A single glutamate, set on a helix near the end of the target's chain, is the landmark of this site. The target is the galactitol-specific phosphotransferase system IIB component from Anaerolineae, and the binder is a nanobody. All the structures and binding effects we discuss are predicted by computer, and none has been measured.

Here is the target: MDSNKVYKIASVCGAGYATSGWIAARLNDALQLKGIKAEITEVKVVDLALVAANFDLIVSASMLSDIYNVPVVASSSIITGIGFDETLEIIIKKLEEVSDKK

And here is the starting nanobody: QVQLVESGGGLVQAGDSLRLACAASGIALSHYVIGWFRQAPGKEREYIARIRAYTGSTYYADSVKGRYTISRDNAKNTAYLQMNSLKPEDTANYYCAADFPLGLSFPNDDALYWGQGTQVTVSS

In silico complex, binder last:
């Protein structure tokens, strides 16, 4: 893909913790090591339907319905960090799919 | 100290098949998009094939589609280009390339790592 593209990713966490900045930073750092530029925005589940079309991918700590017409990766590893590397590969796989459709 | 080494080139007759290999060291190819390019004397480099790291999705240029197959063997850290029904116009120096997973999306993209090339010559 265009190495200058910045992928817009919604980060969805139902817990409402102040630690959401840590989650976004962890994901951004991991993607940057894979050469992927991303802008990660925290979005509440209640707002997601209104703004989902603005994003390339939704990454959620909890299960979401498949109604947003945007790919979703749901994993608790986003909050816990446990199993994060496996989740990261799934995220990148979804981004490959997004890239190849454009 | 990343190195991509192409092999398997040579002189063949029109209609023959040939398999190129791209052996990697210093990186695990399983995490990279892999592409093949070719350049004939006096011509621009042509992007001819790609295989994605995680989806395994492939791309082929129209000039080779149906005749060439890109593949990889992650256990051997090696990528392949199977070339069938070769034509004199396929004569070129063939290069493998590797990039971050979302690279090599457009024909004129560059890549992080390039091999030195292997020559394929197809005589009529």
């Amino acid at each position: 893909m265009d190495s200058n593209k910045v992928y817009k990713i919604a980060s969805v966490c139902g817990a409402g913790y102040a630690t959401s900045g840590w989650i976004a930073a962890r994901l951004n750092d991991a993607l940057q090591l894979k050469g992927i530029k991303a802008e990660i925005t925290e979005v509440k589940v209640v707002d997601l339907a209104l703004v989902a079309a603005n994003f390339d991918l939704i990454v959620s700590a909890s299960m979401l319905s498949d109604i947003y017409n945007v790919p979703v990766v749901a994993s608790s590893s986003i909050i816990t960090g446990i199993g994060f590397d496996e989740t990261l590969e799934i995220i990148i796989k979804k981004l490959e799919e997004v890239s190849d459709k454009k | 100290q990343v190195q991509l080494v192409e092999s398997g080139g040579g002189l063949v007759q029109a209609g023959d098949s040939l398999r190129l290999a791209c052996a990697a060291s210093g990186i695990a190819l399983s995490h990279y998009v892999i592409g093949w390019f070719r350049q004939a004397p006096g011509k621009e480099r042509e992007y001819i094939a790609r295989i994605r790291a995680y989806t395994g999705s492939t791309y082929y240029a129209d000039s080779v589609k149906g005749r060439y197959t890109i593949s990889r063997d992650n256990a051997k850290n090696t990528a392949y280009l199977q070339m069938n029904s070769l034509k004199p116009e396929d004569t070129a120096n063939y290069y493998c390339a590797a990039d971050f997973p979302l690279g090599l999306s457009f024909p004129n993209d560059d890549a992080l790592y390039w091999g030195q090339g292997t020559q394929v010559t197809v005589s009529s």

We number each chain sequentially, without an antibody scheme. That glutamate is the target's Glu96. The nanobody's CDR2 loop hydrogen-bonds to it and forms salt bridges with nearby Asp100, while CDR3 reaches toward the target's Tyr7, Lys34 and Ile36. Each trial makes one mutation in the incumbent, the best design so far.

We begin with R52I. The binder's Arg52, in CDR2, lies against the target's Glu96 and forms a salt bridge with Asp100. Predicted binding is much weaker, and no reliable pose emerges. Isoleucine is short and uncharged, so it probably leaves this acidic patch short of a partner.

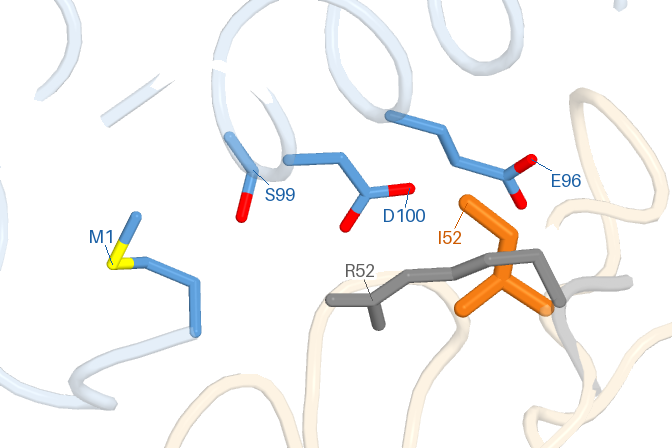
R52I, laid onto the earlier design's pose near Glu96 and Asp100, with the old side chain gray, the new one orange and target residues blue. The close-ups each come from a single predicted structure, whose polar contacts are dashed; the text counts only contacts that most of the models share.

Next comes Y54S, also in CDR2. Tyr54 rests along the target's helix on Glu89, Ile92, Lys93 and Glu96, and its backbone hydrogen-bonds to Glu96. The variant scores far below the incumbent, with no trustworthy placement on the target. Serine keeps a hydroxyl, but presumably cannot cover the surface that the ring did.

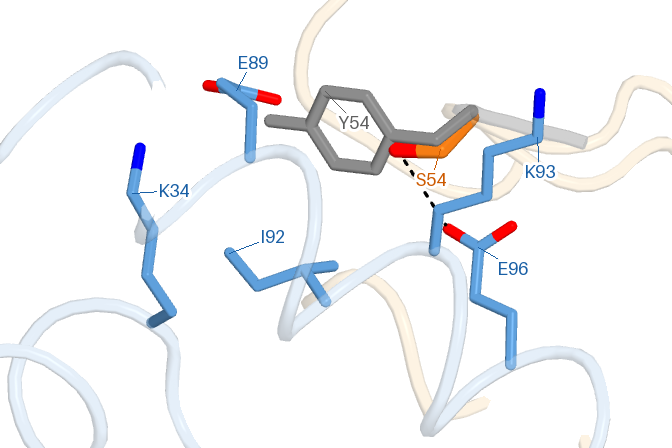
Y54S beside the target's Glu89, Ile92, Lys93 and Glu96.

F100Y takes us to CDR3, where the binder's Phe100 sits against the target's Lys34 and Gly35. The predicted effect is positive, and this design becomes the incumbent. Tyrosine touches the same residues, so the contacts do not explain the gain. Its hydroxyl may simply suit a partly exposed spot beside a lysine.

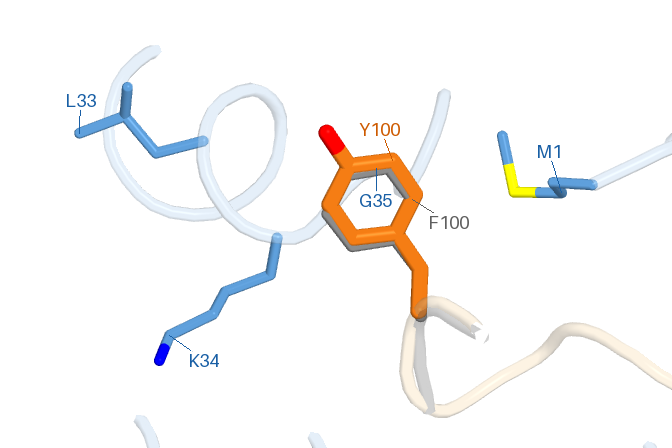
F100Y with the target's Leu33, Lys34 and Gly35.

With Tyr100 carried forward, we try L102F. In CDR3, Leu102 nestles among the target's Tyr7, Ile36, Leu95 and Glu96, a largely hydrophobic pocket. Predicted binding is far weaker, and the complex has no dependable pose. Phenylalanine is hydrophobic too, so the likely trouble is the fit of its larger, flat ring.

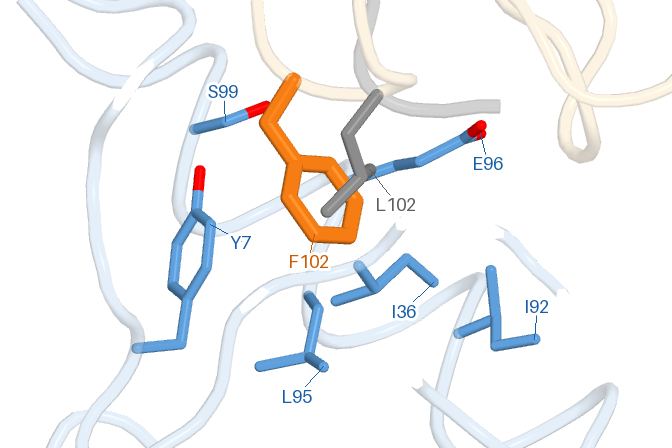
L102F among the target's Tyr7, Ile36, Leu95 and Glu96.

Over in CDR1, H31T replaces a histidine that only grazes the target's Lys34 and Glu89. Predicted binding is essentially unchanged, and the incumbent stays. Threonine still brushes Lys34, and so marginal a contact probably contributes little with either side chain.

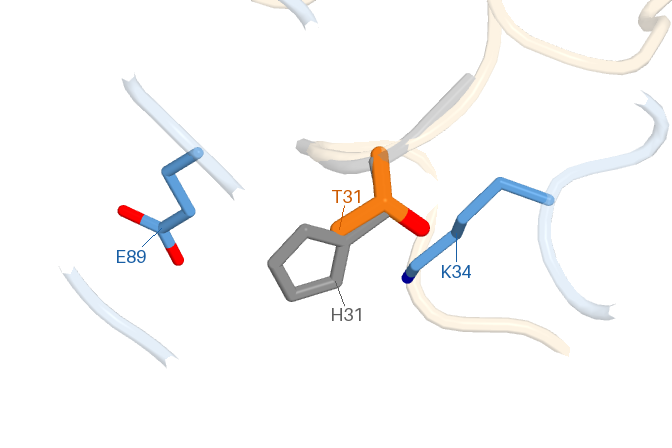
H31T near the target's Lys34 and Glu89.

R52K returns to the binder's arginine, which leans on the target's Glu96 and Asp100 and pairs its charge with the latter. The predicted effect is strongly negative. Yet lysine keeps the salt bridge and the Glu96 contact, and adds a hydrogen bond to Ser99, although it no longer packs against Asp100. Taken with isoleucine, this suggests that the site favors arginine's broad, flat guanidinium group, and that charge alone is insufficient.

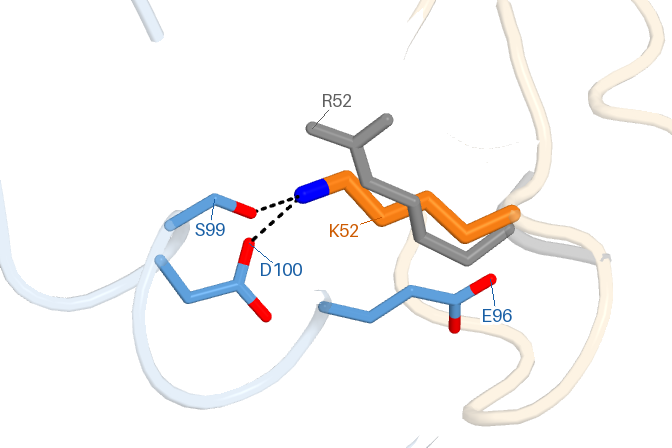
R52K facing the target's Glu96, Ser99 and Asp100.

Now consider Y54I, replacing the tyrosine that spans the target's helix from Glu89 to Glu96. It scores below the incumbent. Isoleucine keeps the same neighbors and the backbone hydrogen bond, and elsewhere the binder's Asp110 gains a backbone-to-backbone hydrogen bond with the target's Met1. The loss is smaller than with serine, which suggests that hydrophobic bulk recovers part of what the ring supplies.

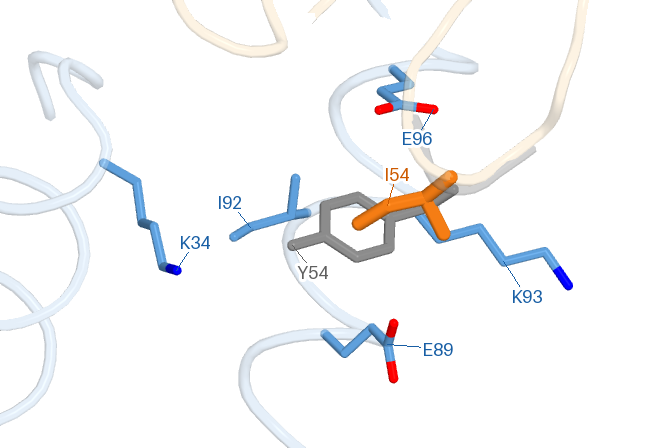
Y54I with the target's Glu89, Ile92, Lys93 and Glu96.

Y54T changes that same tyrosine, which covers the target's Ile92 and Lys93. Predicted binding is much weaker, and no convincing pose is found. Threonine branches as isoleucine does, but it is smaller and more polar, and probably offers too little nonpolar surface.

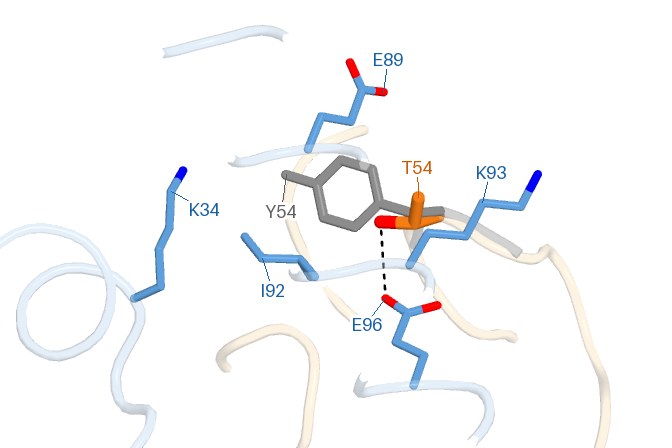
Y54T beside the target's Ile92, Lys93 and Glu96.

Farther along CDR3, D109T alters an aspartate that just skims the target's Asp2. The variant scores about level with the incumbent and is not kept. Threonine makes no lasting contact with the target. We might expect a gain from separating like charges, but these seem too loosely associated to matter.

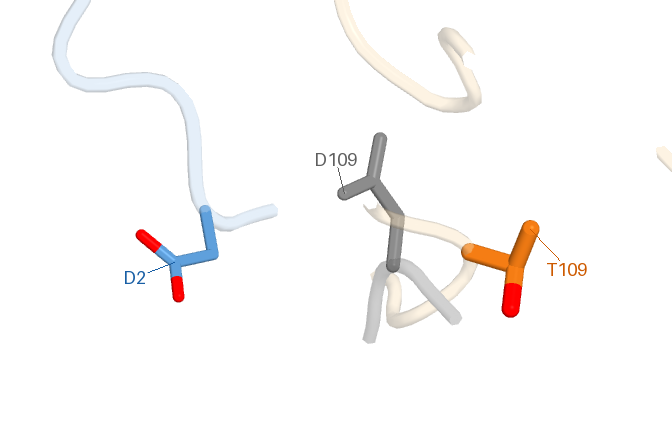
D109T and the target's Asp2.

L102W brings us back to the leucine tucked against the target's Tyr7, Ile36 and Leu95. The predicted effect is large and negative, and the binder cannot be placed with confidence. Tryptophan is bulkier still than phenylalanine, and the pocket plausibly has room for neither.

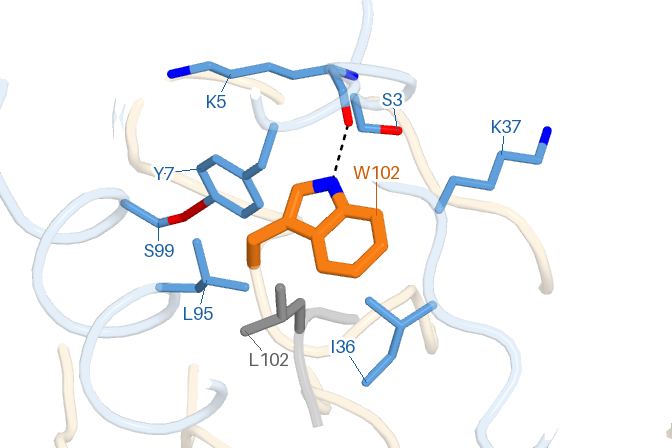
L102W near the target's Tyr7, Ile36, Leu95 and Ser99.

What about L102I, which puts an isomer of leucine into the same pocket beside the target's Ile36 and Leu95? It scores far below the incumbent, again without a credible pose. Size cannot be the whole story, then. Isoleucine branches closer to the backbone, so we infer that the pocket is selective for shape as well.

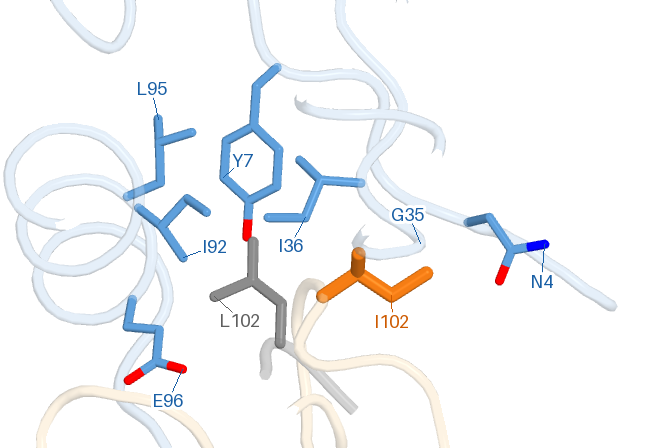
L102I among the target's Tyr7, Ile36, Leu95 and Glu96.

In D110L, the CDR3 aspartate being replaced has only a glancing contact with the target's Met1. Predicted binding is weaker, and leucine has no consistent contact with the target. So faint an interaction hardly explains the loss. Perhaps the aspartate helps hold the loop's shape.

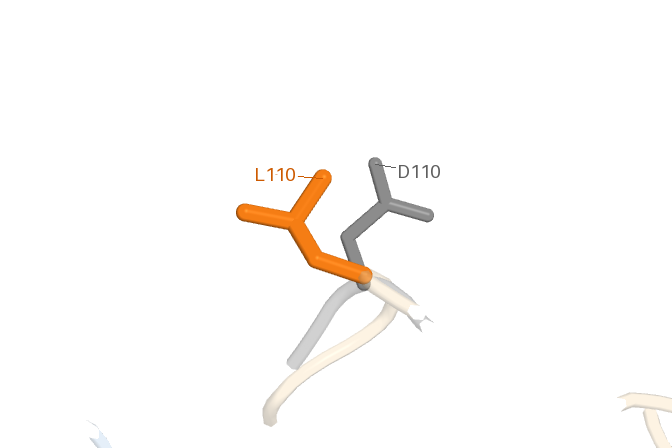
D110L, with no target residue close enough to be drawn.

Y54D puts a carboxylate where the binder's tyrosine meets the target's Glu89, Ile92, Lys93 and Glu96. The predicted effect is sharply negative, leaving no reliable pose. Like serine and threonine, aspartate is small and polar, and it may also be repelled by the glutamates despite the nearby lysine.

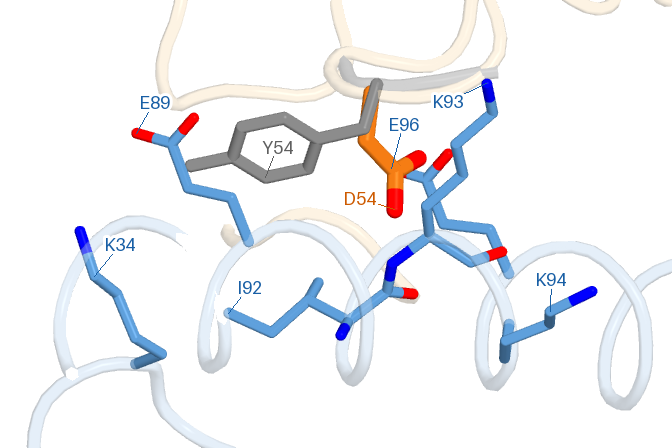
Y54D, laid onto the earlier design's pose near the target's Glu89, Ile92, Lys93 and Glu96.

With D109Y, we revisit the binder's aspartate at the fringe of the target's Asp2. The predicted effect is neutral, so the incumbent stands. Tyrosine, like threonine, finds no stable contact, which suggests that this position lies outside the working interface.

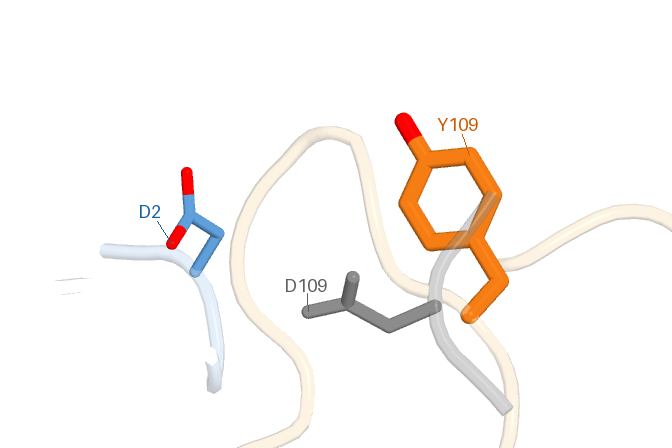
D109Y and the target's Asp2.

L102D introduces a charge where leucine meets the target's Tyr7, Ile36, Leu95 and Glu96. Predicted binding is far weaker, and the pose is uncertain. Aspartate branches at the same point as leucine, but it is probably costly to bury among hydrophobic side chains and next to a glutamate.

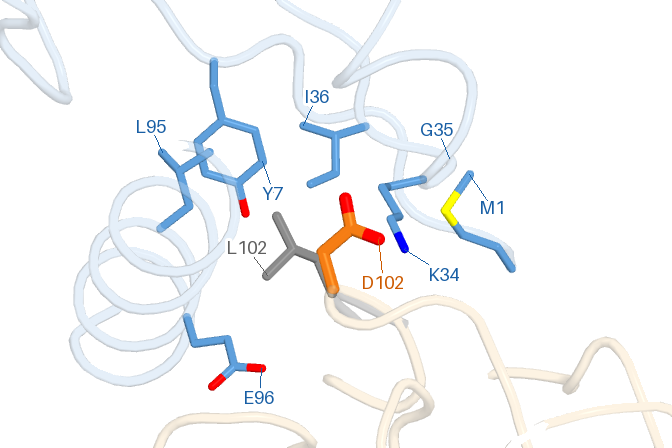
L102D, laid onto the earlier design's pose among the target's Tyr7, Ile36, Leu95 and Glu96.

T55S removes a methyl group in CDR2. Thr55 presses on the target's Lys93, Glu96 and Glu97, and hydrogen-bonds to Glu96 through both backbone and side chain. Predicted binding is stronger, and we have a new incumbent carrying Ser55 and Tyr100. Serine keeps the hydrogen bonds and packing at Glu96 but lets go of Lys93 and Glu97. Those contacts appear dispensable, and losing the methyl may let the hydroxyl settle more comfortably.

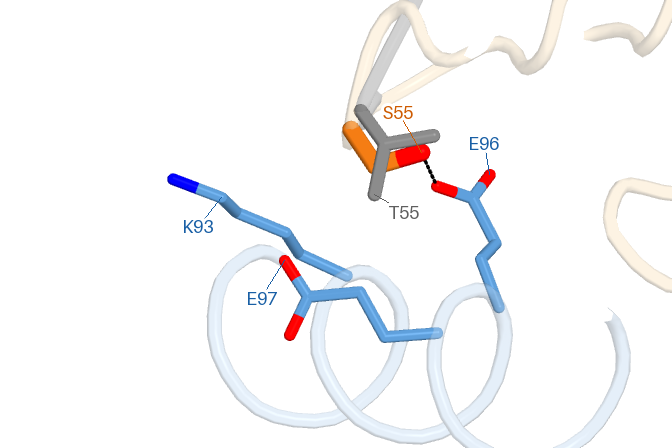
T55S with the target's Lys93, Glu96 and Glu97.

On this background we repeat L102D, with leucine still seated against the target's Tyr7, Ile36, Leu95 and Glu96. The variant scores far below the incumbent. This time there is a pose to read: aspartate hydrogen-bonds to the target's Ser3 and Tyr7, touches the tyrosine, and makes a backbone hydrogen bond to Ser99, while the binder's Pro101 picks up Glu96. The packing on Ile36, Leu95 and Glu96 is gone from position 102, and the new polar contacts apparently cannot pay for the vacated pocket.

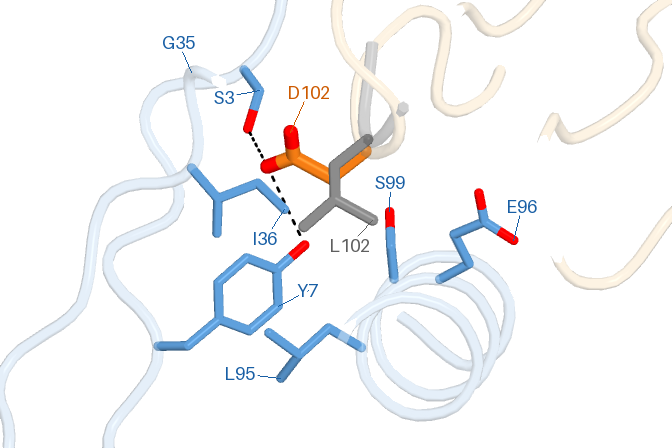
L102D near the target's Ser3, Tyr7, Ile36, Leu95 and Ser99.

H31G strips the side chain from the CDR1 histidine that lightly brushes the target's Lys34 and Glu89. Predicted binding is about the same, and the mutation is not adopted. Glycine holds no steady contact, which agrees with the threonine result: this side chain seems to matter little.

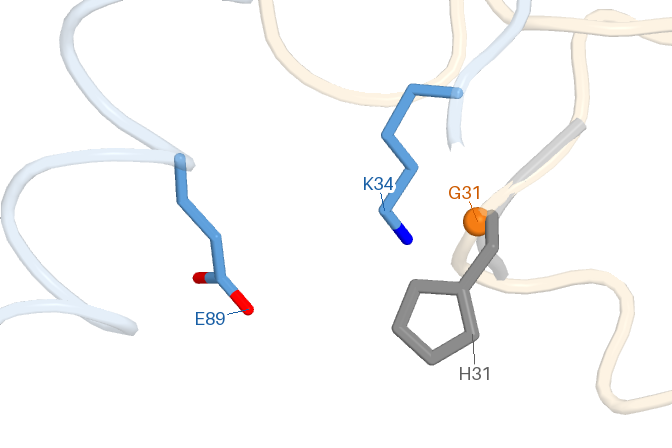
H31G near the target's Lys34 and Glu89.

The best design, then, carries F100Y and T55S, and its predicted binding is much stronger than at the start, with moderate confidence in the modelled interface.

Here is its sequence: QVQLVESGGGLVQAGDSLRLACAASGIALSHYVIGWFRQAPGKEREYIARIRAYSGSTYYADSVKGRYTISRDNAKNTAYLQMNSLKPEDTANYYCAADYPLGLSFPNDDALYWGQGTQVTVSS

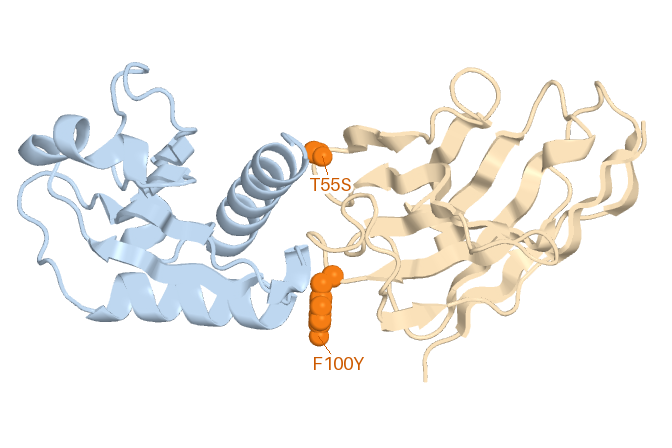
The whole final complex, with the target pale blue, the binder pale orange and the side chains changed from the start as orange spheres.

So what does this target want, according to the predictions? They favor a CDR2 that surrounds the target's Glu96 with hydrogen bonds, from the backbone at positions 53 to 55 and from a small hydroxyl side chain, serine, at 55. They favor arginine at 52 to meet the target's Asp100, where the binder's Arg50 and Ser57 also make contact, though neither was varied. At 54 they favor tyrosine's broad ring lying along the helix. In CDR3, they favor leucine at 102 for the pocket of the target's Tyr7, Ile36 and Leu95, and tyrosine over phenylalanine at 100, against the target's Lys34 and Gly35.

The predictions argue against small polar residues at 54, against lysine or isoleucine at 52, and against added bulk, altered branching or negative charge at 102. The binder's Asp110 seems worth keeping despite its faint contact, while positions 31 and 109 tolerate the changes tried without benefit. The predicted gains here come from single-group adjustments that leave the central contacts in place.